# Redesigning a minibinder against a RelE/ParE family toxin

The target is a type II toxin-antitoxin system RelE/ParE family toxin from Verrucomicrobiota.

Target sequence: MARVIWAETALRDLESIAEYIELEDPTAAKRVVRRVFEKTDQLIDFPESGSVPKLLRGTPYRRLISKPVLIYYRIEDEVAYVVHIVKEERAFDLSRIVESQK

Starting binder sequence: MKSEKFLEALATDGEDLDEREREELEEFLNSEAIDAIEVELNLDKYFDEFEEEEEEEGEDESRTFRRFFKRVRSKQRALQAKLRARKQ

Computed backbone of the complex, before any changes:
């Protein structure tokens, strides 16, 4: 079993994304946040479940997909460190996100 | 700033980065992970408890995430300060 630890940067990333979505749809924002927590919780039992992105081949970094975000983490000594959470498309807008949640 | 380019590369899976830039991306990610990881928090459980407290206090849903993450960061900093004092 692994421990899941969040870097401060990942916390700030998720907060910013959640606040952005919350402006349009607070319920959608909560769903996004809770799915991220559920996905990262899966790393406790399955720390290697994330895929290895092409740009990070040969590194200990992996990513989970939790639409509309990507969760980047690394594994070190049975610890999964969540380091960044990014929007799947950096230039996405709220109308696209809200529409996809309908 | 190079950090914006790296975050964009992560969002698009880095097709625009050359080999040197990918090496710099790994160094960027490593530096952030090292600086920030000294304290473990169970965020899923903490968010559940936070929502129960706000419901009981009659808080509305506006600015919920700002309040939650401010609380998390405050707790994280307090634990880091305690660990630093112990190492001295």
């Amino acid at each position: 079993m692994a421990r899941v630890i969040w870097a401060e940067t990942a916390l700030r990333d998720l907060e910013s994304i959640a606040e952005y979505i919350e402006l349009e749809d607070p319920t959608a924002a909560k769903r996004v946040v809770r799915r991220v927590f559920e996905k990262t919780d899966q790393l406790i039992d399955f720390p290697e479940s994330g895929s290895v992105p092409k740009l990070l081949r040969g590194t200990p970094y992996r990513r989970l997909i939790s639409k509309p975000v990507l969760i980047y983490y690394r594994i070190e000594d049975e610890v999964a460190y969540v380091v960044h959470i990014v929007k799947e498309e950096r230039a996405f807008d709220l109308s696209r996100i809200v529409e996809s949640q309908k | 700033m190079k950090s914006e380019k790296f975050l964009e590369a992560l969002a698009t899976d880095g097709e625009d980065l050359d080999e040197r830039e990918r090496e710099e991306l790994e160094e960027f990610l490593n530096s952030e992970a090292i600086d920030a990881i000294e304290v473990e928090l169970n965020l899923d459980k903490y968010f559940d408890e936070f929502e129960e407290e706000e419901e009981e206090e009659g808080e509305d849903e506006s600015r919920t995430f700002r309040r939650f993450f401010k609380r998390v960061r405050s707790k994280q900093r307090a634990l880091q300060a305690k660990l630093r004092a112990r190492k001295q």

Every structure here is a prediction, and every effect on binding is computed from those structures rather than measured.

1. With the starting design as the reference, what does E8F/L10M do in the binder's first helix, where E8 has no lasting target contact and L10 lies against target Y72 and V86? Predicted binding is unchanged, and neither swap is kept. M10 preserves the backbone hydrogen bond to target Y72 and also reaches target H84, while F8 only grazes target E89. Methionine seems to do much the same nonpolar job as leucine.

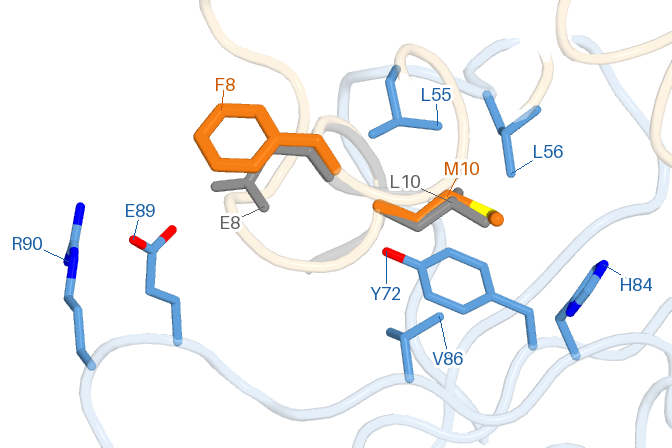
The swaps E8F/L10M are shown near target Y72, H84, V86 and E89, with old side chains in gray, new ones in orange and target residues in blue. Only one of the repeated predictions is pictured each time, with dashes for its possible hydrogen bonds; a bond that most other predictions lack is treated as absent in the text.

2. Binder Q76, in the fourth helix, forms a hydrogen bond with the backbone of target W6, so how does the longer, charged side chain of Q76R fare? It is predicted to be tolerated without gain, and the reference stands. R76 keeps that bond, touches target L11 and forms a salt bridge with target E8. Binder R77 loses its own bridge to that glutamate, so one arginine probably just replaces the other.

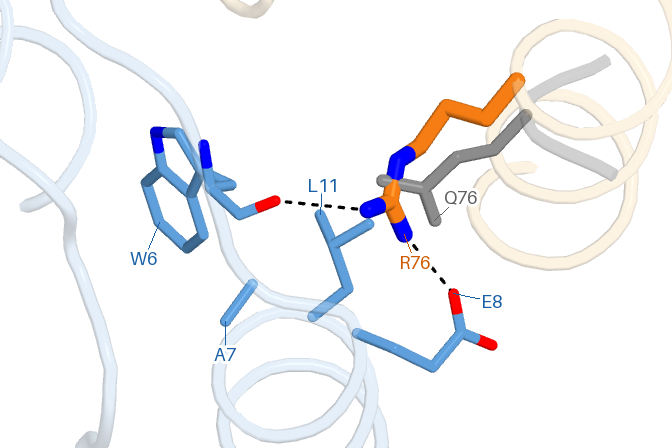
Q76R is shown beside target W6, E8 and L11.

3. Does E26V matter in the binder's second helix, where E26 rests against target T59? By the model, the design is about as likely to bind as before, so E26 stays. Valine also meets target T59, while binder L25 loses touch with target L56. The contact with the threonine apparently needs no negative charge.

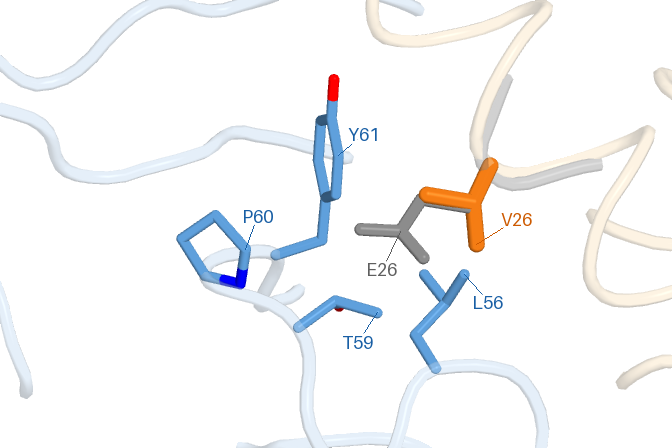
E26V appears with target L56, T59, P60 and Y61.

4. Binder L29, in the second helix, contacts target L56 and Y61, and the binder's loop residue E32 meets target T9 and H84. Binder F65, in the fourth helix, sits among target A18, E22, A29, K30 and V33. What follows from L29V/E32L/F65T? Predicted binding is greatly reduced, and the swaps are discarded. The binder can no longer be placed reliably, so there are no new contacts to read. Shrinking two well-embedded nonpolar side chains is a plausible cause, though no swap can be singled out.

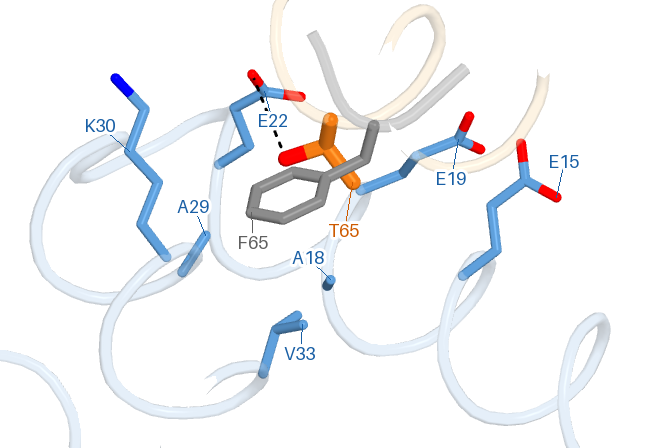
The site of F65T is shown with target A18, E22, A29, K30 and V33.

5. In the third helix, binder L43 leans on the rings of target W6 and F37. How does the complex respond to L43P? The swap is predicted to destabilize it, so leucine stays. P43 touches only target F37, and binder D48 and E51 lose salt bridges to target R34 and K30, respectively. Proline has less reach and lacks the backbone NH that a helix uses for hydrogen bonding, which may explain why the disturbance spreads.

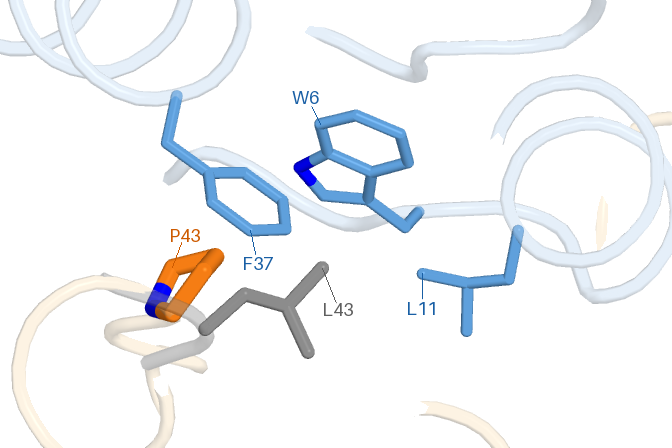
L43P is drawn next to target W6, L11 and F37.

6. What about A33K, in a binder loop where alanine only brushes target Y61, R74 and V83? Predicted binding holds level, and the swap is not adopted. K33 lies along target R74 and forms a salt bridge with target E76, while binder R66 loses its bridge to target E19. Exposed charge pairs often add little because water competes for both partners, and that may apply here.

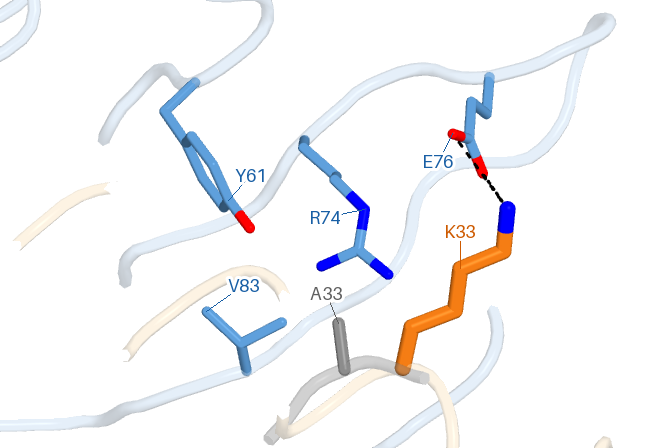
A33K is shown among target Y61, R74, E76 and V83.

7. In the same loop, binder E32 touches target T9 and forms a hydrogen bond with target H84. What happens when E32A trims it to a methyl group? The swap is predicted to boost binding, and this design becomes the reference. A32 gives up the hydrogen bond and settles against target T9 and V83. A likely reading is that holding a charged group in this partly nonpolar spot costs more than the bond repays.

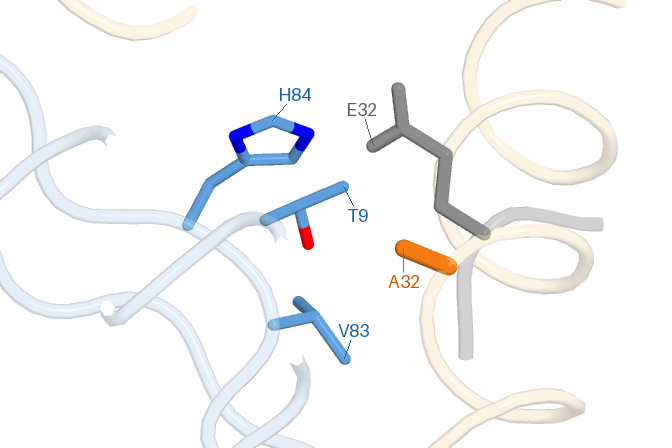
E32A appears beside target T9, V83 and H84.

8. Binder G14, in the loop after the first helix, makes only glancing contact with target L55. Does giving it a side chain through G14L change anything? Predicted binding is unchanged, so glycine remains. The leucine also scarcely reaches target L55, suggesting that it buries little surface. Binder E15 gains a salt bridge to target K54 and binder L17 meets target L55, but the contacts do not explain why these additions bring no benefit.

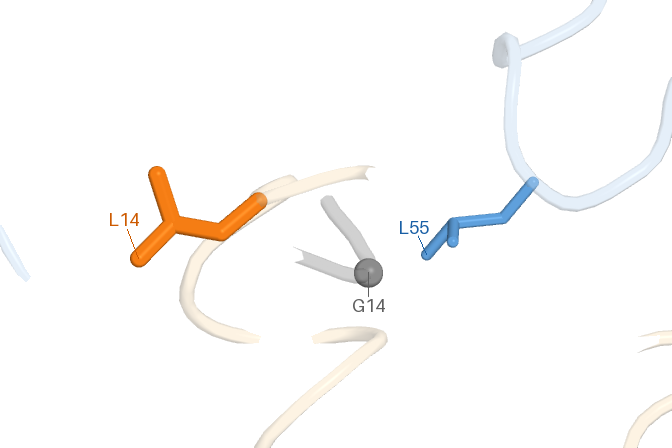
G14L is shown with target L55.

9. How does proline fare as S62P, in the binder loop before the fourth helix, where serine just skims target E22? It is predicted to be tolerated, with no advantage, and is not carried forward. P62 makes no consistent target contact. Unlike binder position 43, this site is outside a helix and contributes little packing, so there is probably less to disrupt.

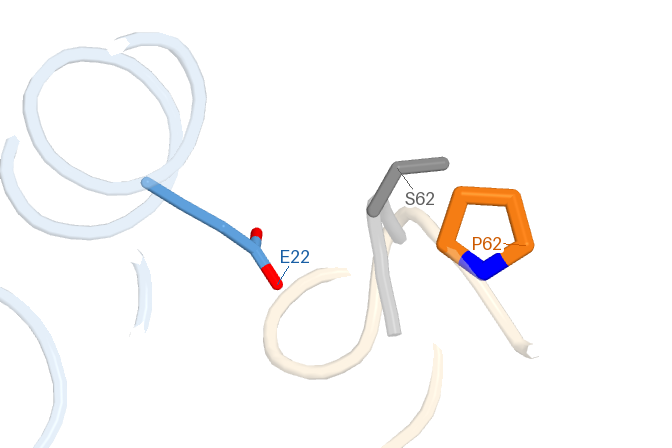
S62P is drawn near target E22.

10. Binder E26 rests on target T59, and binder A32 on target T9 and V83. What does E26K/A32V do? By the model, binding is neither more nor less likely, and the reference stands. V32 keeps alanine's partners, K26 only brushes the region around target T59, and binder D13 loses its salt bridge to target R63. Position 32 appears to have room for a slightly larger nonpolar group, although the two swaps could mask each other.

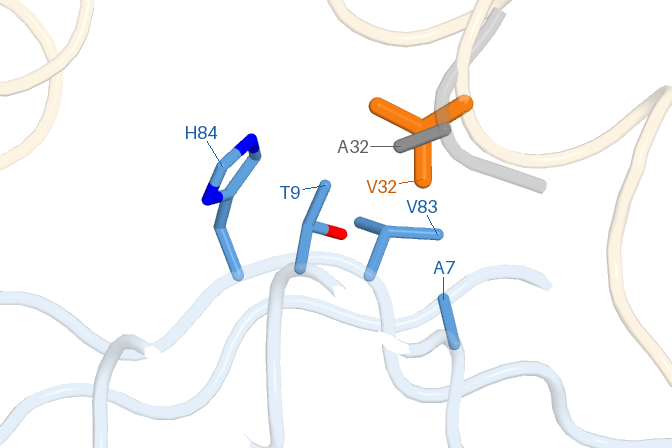
A32V is shown with target A7, T9, V83 and H84.

11. In the fourth helix, binder R66 pairs with target E19, while binder R73 pairs with target E15 but also lies against the like-charged target R12. Is R66W/R73D a useful exchange? It is predicted to diminish binding, so both arginines stay. W66 lies against target E15 and E19, D73 has no stable partner, and both salt bridges are gone. This acidic stretch of the target seems to prefer positive partners, though the two effects cannot be separated.

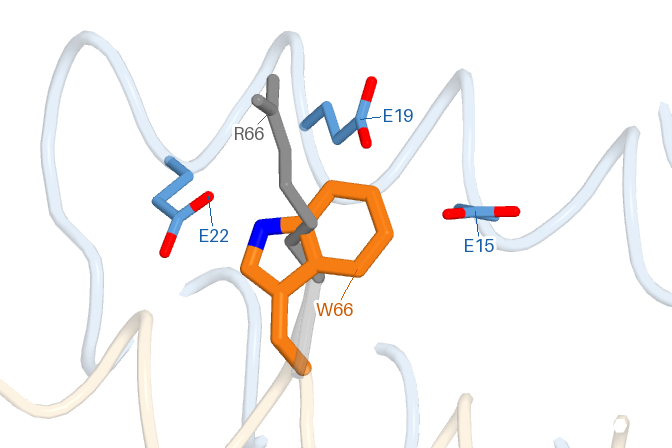
R66W is shown near target E15, E19 and E22, with the old binder overlaid on the new pose.

12. The binder's loop residue I37 lightly touches target I5 and W6. Binder D44, in the third helix, contacts target F37 and forms a salt bridge with target R34, close to the negative target E38. What comes of I37L/D44I? Predicted binding is improved, and both swaps enter the reference. L37 only grazes target I5, whereas I44 lies against target F37, E38 and D41. Covering the aromatic ring and relieving charge repulsion may outweigh the lost bridge, but neither swap is tested alone.

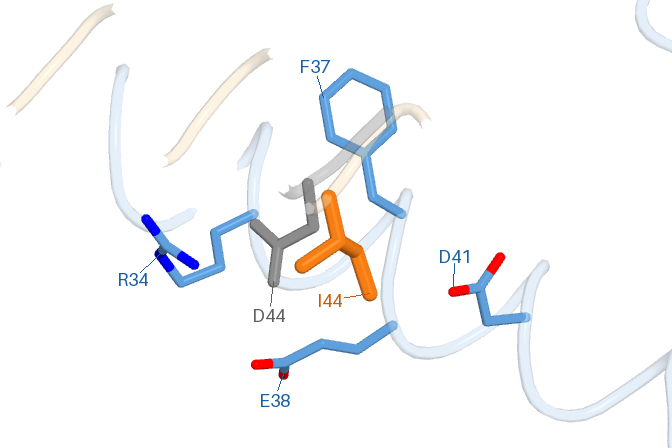
D44I appears among target R34, F37, E38 and D41.

13. Binder A11, in the first helix, touches target V86, and binder A36, in a loop, touches target A7. Binder F69, in the fourth helix, spans target L11, L14, E15 and F37. How does A11Q/A36K/F69L compare? The set is predicted to be damaging and is dropped. Q11 gains hydrogen bonds to the backbone of target K87 and E89, but K36 hardly reaches the target, and L69 loses target L14 and F37. The lost nonpolar packing may count for more than the new polar bonds, though the blame cannot be assigned to one swap.

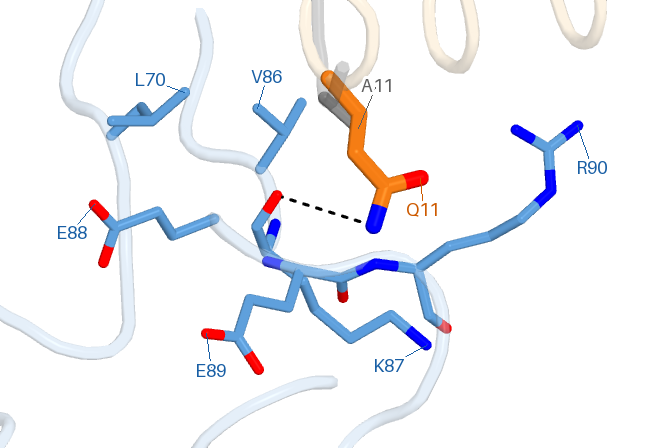
A11Q is shown with target V86, K87, E89 and R90.

14. Binder L7, in the first helix, lies against target H84. What does a positive charge do here, as L7K? Predicted binding stays about the same, and the reference is unchanged. K7 forms a salt bridge with target D13 and touches target V86, and the backbones of binder A33 and target E8 become hydrogen bonded. Binder A11 and A36 lose contact with target V86 and A7, respectively, so gains and losses may cancel.

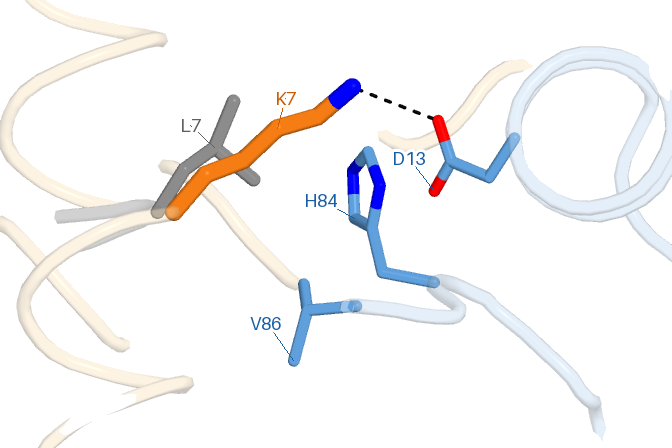
L7K is drawn beside target D13, H84 and V86.

15. In the binder's loops, A32 touches target T9 and T64 skims target E22, while binder F69 still spans target L11, L14, E15 and F37. What is the effect of A32D/T64N/F69K? By the model, this design is far less likely to bind, and it is set aside. No dependable arrangement of the complex emerges. Placing charges at two sites that seem to favor nonpolar groups is a reasonable explanation, but the individual effects are unknown.

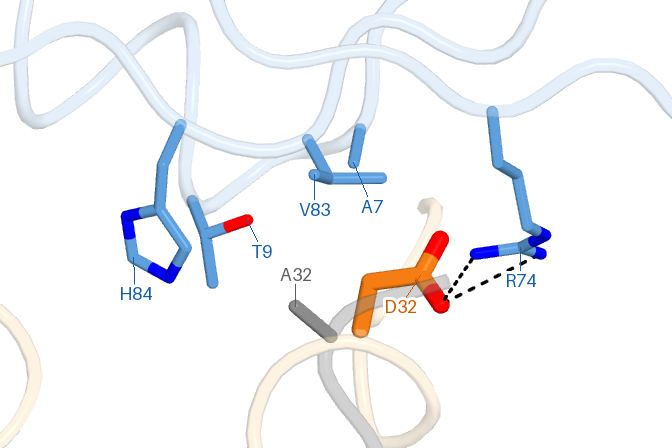
The site of A32D is shown with target T9, R74, V83 and H84.

16. In the first helix, binder L7 meets target H84 and binder T12 meets target E89, while the binder's loop residue R63 just reaches target E22. How does L7K/T12N/R63F fare? The combination is predicted to be advantageous and becomes the reference. K7 again pairs with target D13, N12 has only faint contact with target E89, and F63 rests on target K30, whose long carbon chain can suit an aromatic ring. Since L7K alone makes no clear difference, the gain probably involves one or both of the other swaps, perhaps together with the lysine.

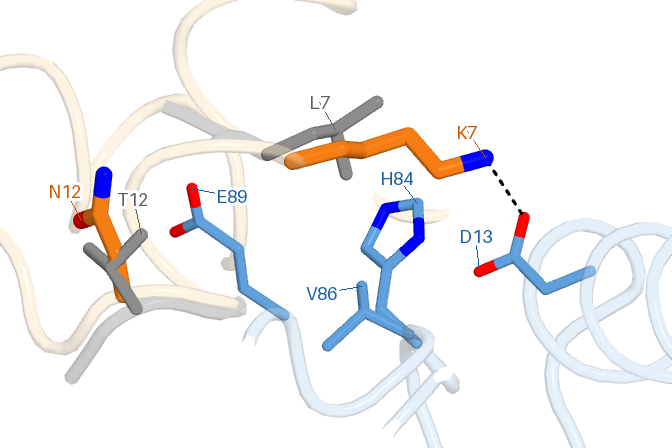
L7K/T12N is shown with target D13, H84, V86 and E89.

The best design comes from trial 16 and carries L7K/T12N/E32A/I37L/D44I/R63F. Its interface is modelled with confidence, and its predicted binding is greatly improved over the start.

Final binder sequence: MKSEKFKEALANDGEDLDEREREELEEFLNSAAIDALEVELNLIKYFDEFEEEEEEEGEDESFTFRRFFKRVRSKQRALQAKLRARKQ

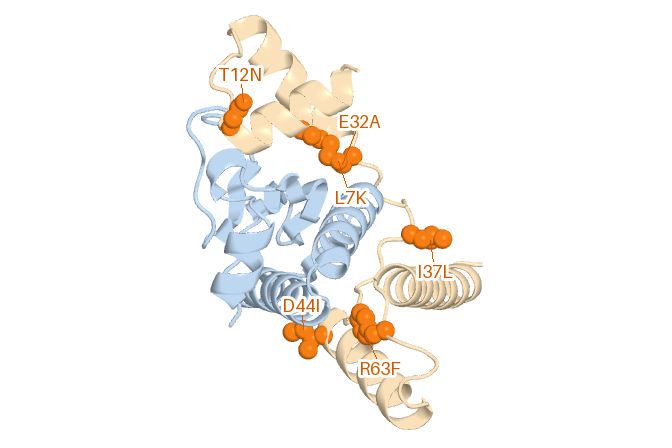
The whole final complex is shown with the target in pale blue, the binder in pale orange and the side chains that differ from the start as orange spheres.

The predictions favor a binder that covers several nonpolar patches on this target. Binder F65 sits among target A18, A29 and V33, binder F69 covers target L11 and L14, and binder L43, I44, F47 and F68 gather around target F37. Elsewhere, binder L10 meets target Y72 and V86, and binder L25 and L29 cover target L55, L56 and Y61. These positions appear to suit sizeable hydrophobic side chains, with aromatic rings at 65 and 69, whereas binder position 32 suits a small, uncharged one.

Around these patches, the favored design matches charges. Binder D48 and E51 face target R34, binder D13 and E38 face target R63 and R3, respectively, and the binder's arginines at 66 and 73 face target E19 and E15. Adding a salt bridge through a single swap brings no clear predicted gain.

The predictions argue against proline at binder position 43 and against replacing both of those arginines. With less certainty, because the swaps come in groups, they also discourage shrinking binder L29, F65 or F69, putting a charge at 69, and placing an acidic residue at 44. At binder position 32, alanine is favored over glutamate even at the price of a hydrogen bond.